Biochemist: The target is a single-stranded DNA-binding protein from Spirochaetota.

Target sequence: MATDFNSVTLIGRLTADPVSKYLPSGSAVVEFSIANNYYVSSKNTTEVNYFDVVAFGKIAETVSKYLTKGKQVAIMGTLRQERWQDKDTNAARSKVRIIMQSMQMLGTSGNAAAGMDTAYSPSASSGSVDLGSFEDDDEVPF

Starting binder sequence: SEEEVEELIDRMAIRQLMRVLRRARARRITDYEIEFDEKDRALILFVGGGLQLAMPFSKEGLREARRLAEEFRRQQ

The predicted pose of the binder on its target:
């Protein structure tokens, strides 16, 4: 039986604290949603996608313990479509979730790793990372 | 193939692990902890007491990640 490739990588911020539970097997499950910003050029605005994310096992336990509302993360995982019938209407329903396989804490919203990245200065970002690290010619004068 | 995809995922995860570890060293952060979970085949990295990475690996990938992390620590 062939398995088709399925992969997603996103950056976003948690919209609320993760919600955790345990399967009958004892394995942890965590659920959360991320806000993923994208630019809409026709409106000259930033809009937001909201994606539902699920993780299992050790990673779920870790996420449940350390991630909170507003934390910025990069996640990688797979899309999974769930299907069921609405119990009131018997209509076919489906929902797509991201099954998270890995995450990296990013950013600045009070995360414990903030010192790591923020010490990587804008001069370095004007360098090179920082190609052309040159503070005396970096911007157009007024 | 699934095997090729799994190896690629392992390789990308190792690259990410090593990048984060090297960045921590460049900033002189020495209090990092790596948890290897053999049951769930996962690596959890804490830097400065905060969660930084959580990644799955194949069995072979986790073994290699452990080896590289140990070698990195010895190099100071």
């Amino acid at each position: 039986m062939a398995t088709d490739f399925n992969s997603v990588t996103l950056i976003g911020r948690l919209t609320a604290d993760p919600v955790s539970k345990y399967l009958p097997s004892g394995s942890a499950v965590v659920e959360f949603s991320i806000a993923n910003n994208y630019y809409v050029s026709s409106k000259n605005t930033t809009e937001v996608n909201y994606f539902d994310v699920v993780a299992f096992g050790k990673i779920a336990e870790t996420v449940s313990k350390y991630l909170t509302k507003g934390k910025q993360v990069a996640i990688m995982g797979t899309l999974r479509q769930e299907r069921w019938q609405d119990k009131d209407t018997n209509a076919a329903r489906s929902k797509v979730r991201i099954i998270m396989q890995s995450m990296q804490m990013l950013g600045t919203s009070g995360n414990a790793a903030a010192g790591m990245d923020t010490a990587y200065s804008p001069s370095a970002s004007s360098g090179s990372v920082d190609l052309g690290s040159f503070e005396d010619d970096d911007e157009v004068p007024f | 193939s699934e095997e090729e995809v799994e190896e690629l995922i392992d390789r990308m995860a190792i690259r990410q692990l090593m990048r984060v570890l090297r960045r921590a060293r460049a900033r002189r952060i020495t209090d990092y902890e790596i948890e290897f979970d053999e049951k769930d085949r996962a690596l959890i990295l804490f830097v400065g007491g905060g969660l930084q990475l959580a990644m799955p690996f194949s069995k072979e990938g986790l073994r290699e990640a452990r080896r590289l992390a140990e070698e990195f620590r010895r190099q100071q």

Structural biologist: All structures and binding outcomes here are computed predictions rather than laboratory measurements.

Biochemist: The first round is p.Ala54Leu, in the binder's third strand. Keep or toss, binding-wise?

Structural biologist: Toss; predicted binding worsens. Ala54 rests against the target's Ile59 and Met103 and shares a backbone hydrogen bond with Met103. With leucine there is no reliable bound arrangement. Its branched side chain may fit poorly here, though that is only an inference.

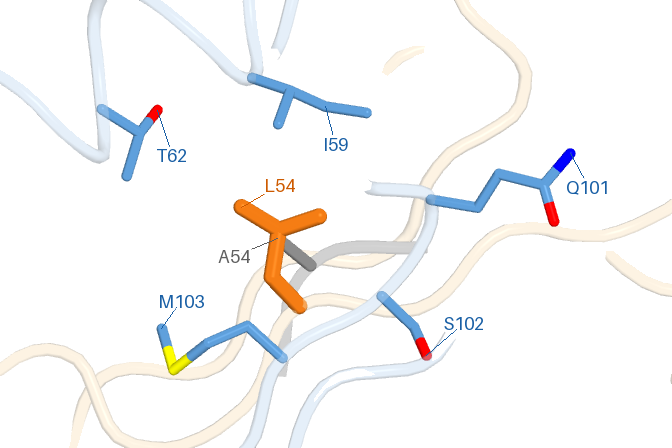
The binder's p.Ala54Leu replacement, with the old side chain gray, the new one orange, and target residues including Ile59 and Met103 blue. These views use one predicted model apiece and draw its polar contacts as dashes; the discussion ignores those that don't recur across predictions.

Biochemist: Would p.Glu35Tyr + p.Ala54Asn bind more weakly than the starting design, or more strongly?

Structural biologist: More weakly, the prediction says. Glu35, in the binder's first strand, forms a salt bridge with target Lys58, which tyrosine cannot do. Asparagine puts a polar amide where alanine meets hydrophobic side chains. The variant cannot be placed with confidence, and either replacement could be responsible.

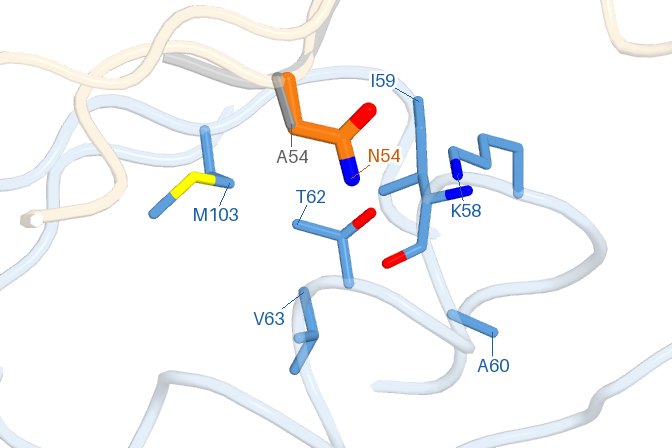
The p.Ala54Asn replacement, overlaid on the earlier pose near target Ile59, Thr62, Val63 and Met103.

Biochemist: True or false: p.Asp40Ser would outperform the starting design.

Structural biologist: False, it is predicted to underperform. Asp40, in a binder loop, lies against target Gly57 and Lys58 and hydrogen-bonds to the Lys58 backbone. Serine leaves the docking uncertain. Being shorter and uncharged, it may be unable to hold that spot.

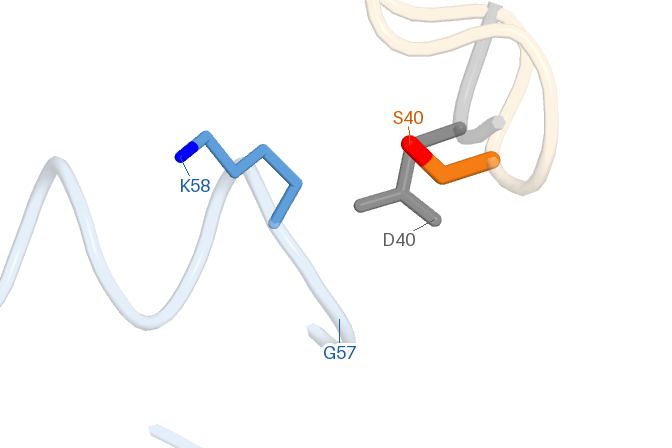
The p.Asp40Ser replacement beside target Gly57 and Lys58.

Biochemist: Keep or toss p.Arg27Ile + p.Phe46Tyr?

Structural biologist: Toss; computed binding declines. Arg27 in the binder's first helix touches target Ala119, and Phe46 in its second strand leans on target Tyr66. The pair removes a long, charged side chain and adds a ring hydroxyl. No dependable complex emerges, so the contacts cannot tell us which matters.

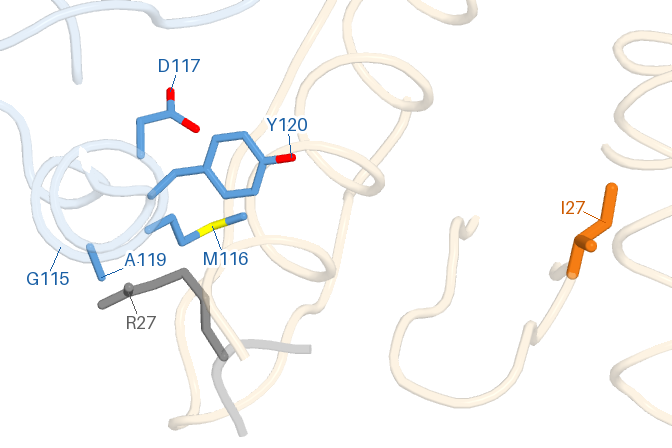
The p.Arg27Ile replacement, overlaid on the earlier pose near target Met116, Asp117 and Ala119.

Biochemist: Would p.Leu51Pro + p.Ala54Met bind more weakly or more strongly than the starting design?

Structural biologist: More strongly, by prediction, so this becomes the current lead. Both sit in the binder's third strand. Met54 keeps alanine's contacts and backbone hydrogen bond while also reaching target Thr62 and Val63. Pro51 stays against target Thr62 and Tyr66 but gives up leucine's contact with Met103, and the binder shifts. Flexible methionine plausibly fills hydrophobic space between the target's helix and strand, but the credit belongs to the pair.

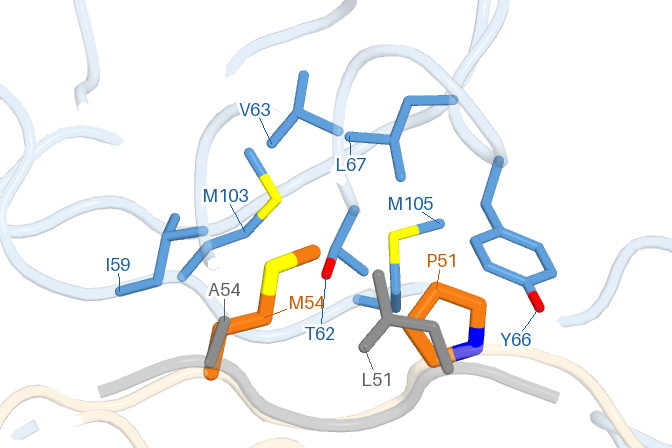
The p.Leu51Pro + p.Ala54Met replacements among target Ile59, Thr62, Val63, Tyr66 and Met103.

Biochemist: True or false: adding p.Asp40Gly would beat the current lead.

Structural biologist: False, it is expected to bind far more weakly, and its position on the target becomes unclear. Glycine removes the side chain that sits by target Gly57 and Lys58, and may loosen the loop too. Together with serine, this suggests that aspartate serves as an anchor.

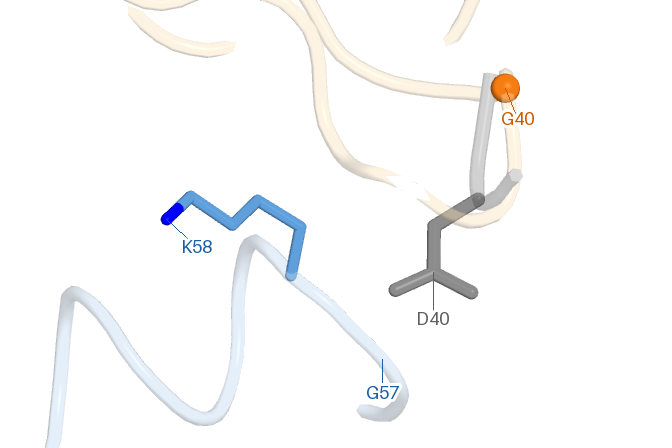
The p.Asp40Gly replacement, overlaid on the earlier pose beside target Gly57 and Lys58.

Biochemist: What about p.Leu53Val: keep or toss?

Structural biologist: Toss; modelled binding worsens. Leu53, in the binder's third strand, lies against target Gln104. Valine keeps that contact, though the binder moves. A shorter side chain may seat the strand differently, but the contacts alone do not explain the loss.

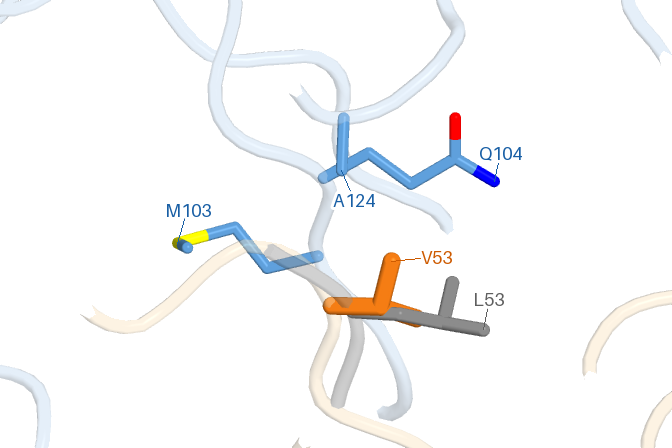
The p.Leu53Val replacement with target Met103, Gln104 and Ala124.

Biochemist: Would p.Pro56Glu be weaker than the current lead, or stronger?

Structural biologist: Much stronger in the prediction, and it is carried forward. Pro56 touches target Gln101 and Ser102. Glu56 instead meets target Ile59 and forms a backbone hydrogen bond with Gln101. Proline lacks a backbone NH and constrains a strand, so the benefit may come from longer strand pairing rather than from charge. The binder also resettles: its Leu8 gains target Phe5, its Arg23 and Ala24 gain target Leu131, and its Ala42 loses target Ile59.

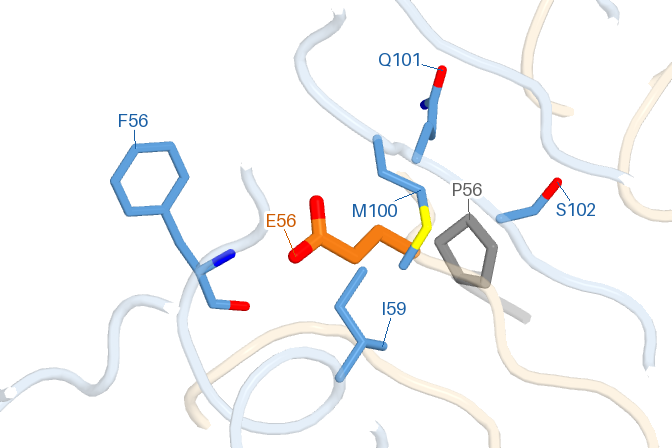
The p.Pro56Glu replacement near target Ile59, Gln101 and Ser102.

Biochemist: True or false: p.Met54Phe would outperform this new lead.

Structural biologist: False, predicted binding falls sharply. Phenylalanine retains methionine's contacts with target Ile59, Thr62, Val63 and Met103, keeps the backbone hydrogen bond, and even adds target Met105. No lost contact accounts for the result. Perhaps the rigid ring is too bulky for a space that methionine can bend into.

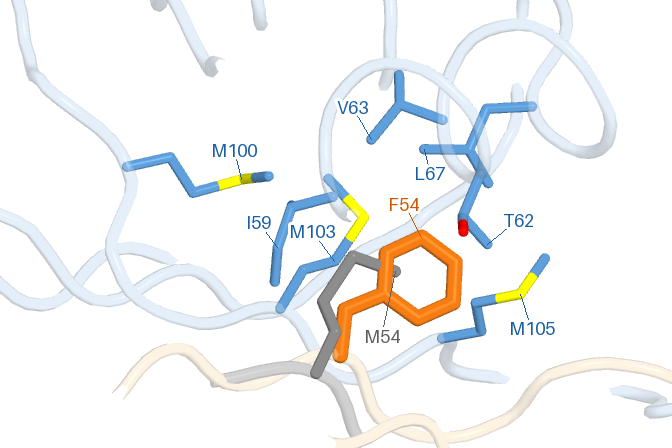
The p.Met54Phe replacement among target Ile59, Val63, Met103 and Met105.

Biochemist: And the combination p.Glu2Gln + p.Met54Phe, keep or toss?

Structural biologist: Toss; computed binding is far worse than the current lead's. In the binder's first helix, Glu2 only grazes target Thr3, whereas glutamine settles against it. Phe54 makes the same contacts as in the previous round. Since it does badly alone, the ring is the likely cause.

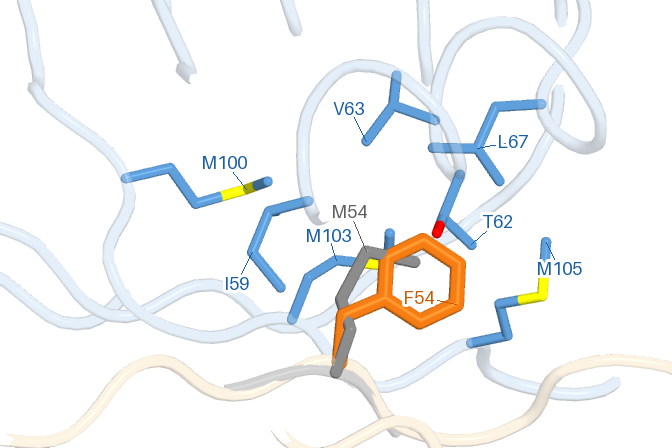
The p.Met54Phe replacement in the paired variant, with target Ile59, Val63, Met103 and Met105.

Biochemist: Would p.Asp40Gln + p.Pro51Thr bind more weakly or more strongly?

Structural biologist: Far more weakly, as modelled, with no trustworthy placement. In the current lead, Asp40 holds the backbone of target Lys58, and Pro51 nestles against target Thr62, Tyr66 and Met105. Glutamine is longer than aspartate and neutral, while threonine trades proline's ring for a polar branch. The loss fits the other rounds at position 40, but threonine's share is unknown.

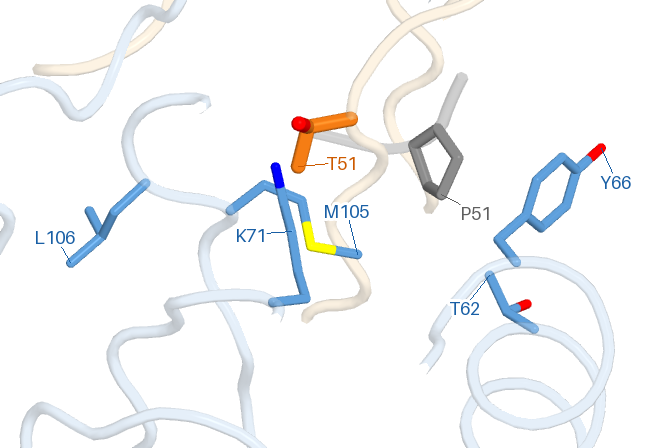
The p.Pro51Thr replacement, overlaid on the earlier pose near target Thr62, Tyr66 and Met105.

Biochemist: True or false: p.Phe46Met would outperform the current lead.

Structural biologist: False, the two are predicted to tie, so Phe46 stays. Both side chains rest on target Tyr66. That suggests the contact needs a hydrophobic partner, which does not have to be aromatic.

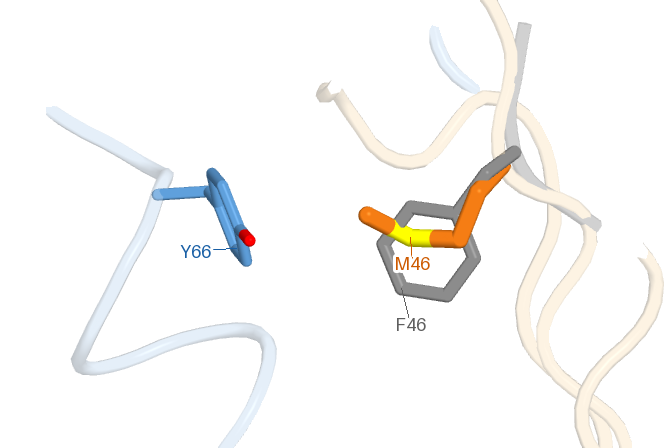
The p.Phe46Met replacement beside target Tyr66.

Biochemist: Keep or toss p.Met55Phe?

Structural biologist: Toss; expected binding drops. Either residue touches target Ser102 from the binder's third strand, but with phenylalanine, binder Leu8 loses target Phe5 and binder Pro51 loses target Met105. The stiffer, larger ring may disturb packing beyond its own site.

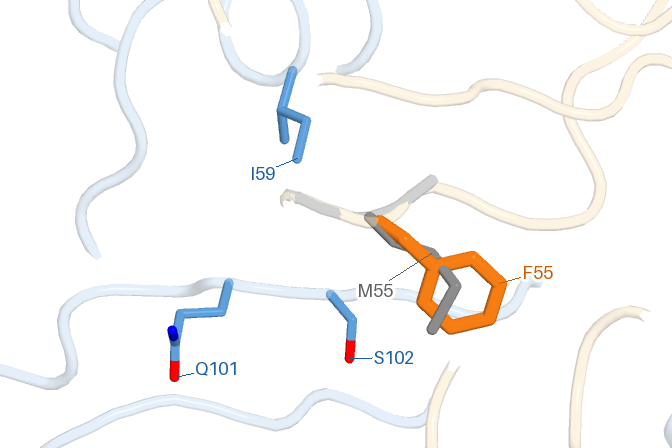
The p.Met55Phe replacement near target Ile59, Gln101 and Ser102.

Biochemist: Is p.Leu53Glu likely to be weaker or stronger than the current lead?

Structural biologist: Much weaker, according to the prediction. Glutamate keeps leucine's contact with target Gln104 and adds a hydrogen bond to it. However, the binder shifts: its Arg23 and Ala24 leave target Leu131, and its Arg27 loses a hydrogen bond to the backbone of target Asp130. Taken with valine, this suggests that leucine's length and hydrophobic shape help position the binder.

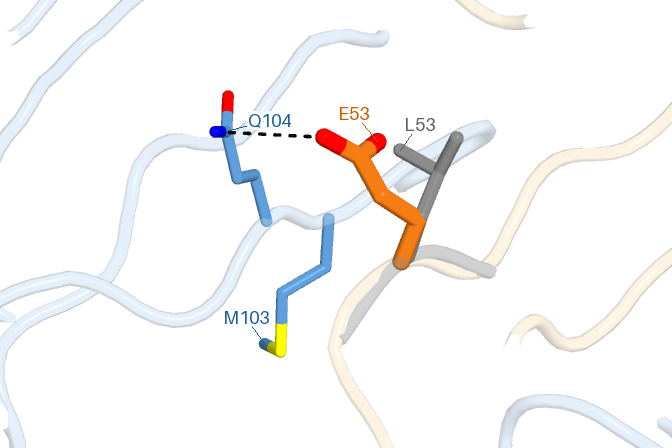
The p.Leu53Glu replacement with target Met103 and Gln104.

Biochemist: True or false: p.Gly48Asn would bind better than the current lead.

Structural biologist: False, computed binding is about equal, and glycine stays. Gly48, in a binder loop, has no consistent target contact, and asparagine only brushes target Gly127 and Val129. Binder Glu2 also settles onto target Thr3, apparently to little effect.

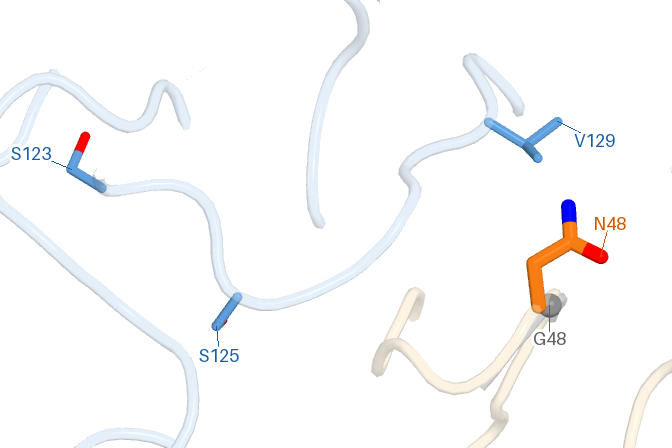
The p.Gly48Asn replacement near target Ser123, Ser125 and Val129.

Biochemist: Keep or toss p.Ala13Leu?

Structural biologist: Keep; predicted binding improves. Ala13, in the binder's first helix, makes no lasting contact with the target, whereas leucine reaches target Met76. Binder Glu2 gains target Thr3 too, but that also happens in the tied p.Gly48Asn variant, so the new hydrophobic contact is the likelier explanation.

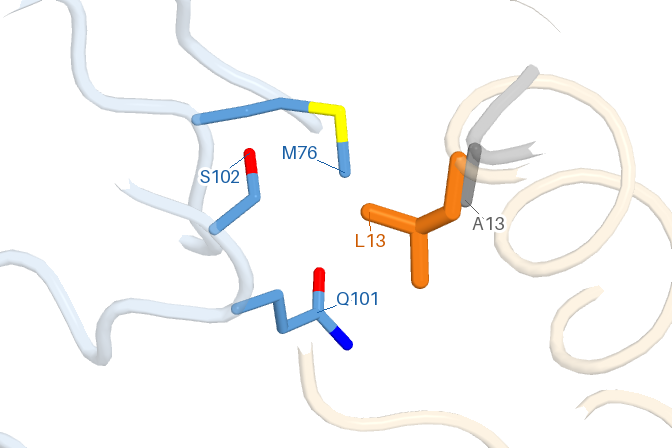
The p.Ala13Leu replacement with target Met76, Gln101 and Ser102.

Biochemist: Which design comes out best overall?

Structural biologist: The one carrying p.Ala13Leu + p.Leu51Pro + p.Ala54Met + p.Pro56Glu. It is predicted to bind far better than the starting design, and its interface is modelled with confidence.

Final binder sequence: SEEEVEELIDRMLIRQLMRVLRRARARRITDYEIEFDEKDRALILFVGGGPQLMMEFSKEGLREARRLAEEFRRQQ

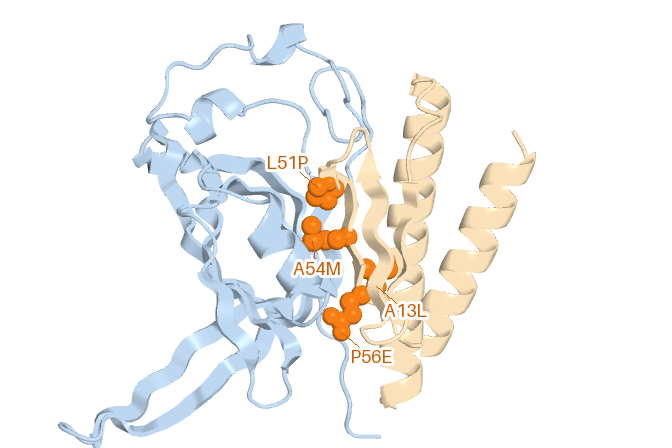
The whole final complex, with the target pale blue, the binder pale orange, and side chains that differ from the start as orange spheres.

Biochemist: So what does this target want from a binder?

Structural biologist: The predictions favor a strand that pairs with the target's own, with backbone hydrogen bonds from binder positions 52, 54 and 56 to target Met105, Met103 and Gln101, respectively. Position 56 does much better with glutamate than proline, probably because its backbone can pair. Along that strand they favor flexible, hydrophobic methionine at 54 together with proline at 51, plus leucine at 53 and methionine at 55.

Around the strand, they favor aspartate at binder position 40 against the target's Lys58 backbone, phenylalanine or methionine at 46 against target Tyr66, and leucine at 13 against target Met76. In the final model, the binder's first helix also covers target Phe5 with hydrophobic side chains, while its Arg19, Arg23 and Arg27 hydrogen-bond to the backbone of the target's tail.

The predictions argue against phenylalanine at binder positions 54 and 55, valine or glutamate at 53, and giving up Asp40. Leucine at 54 also fares poorly, at least in the starting design. An extra contact or hydrogen bond appears worthwhile only when the side chain fits and the rest of the interface stays well seated.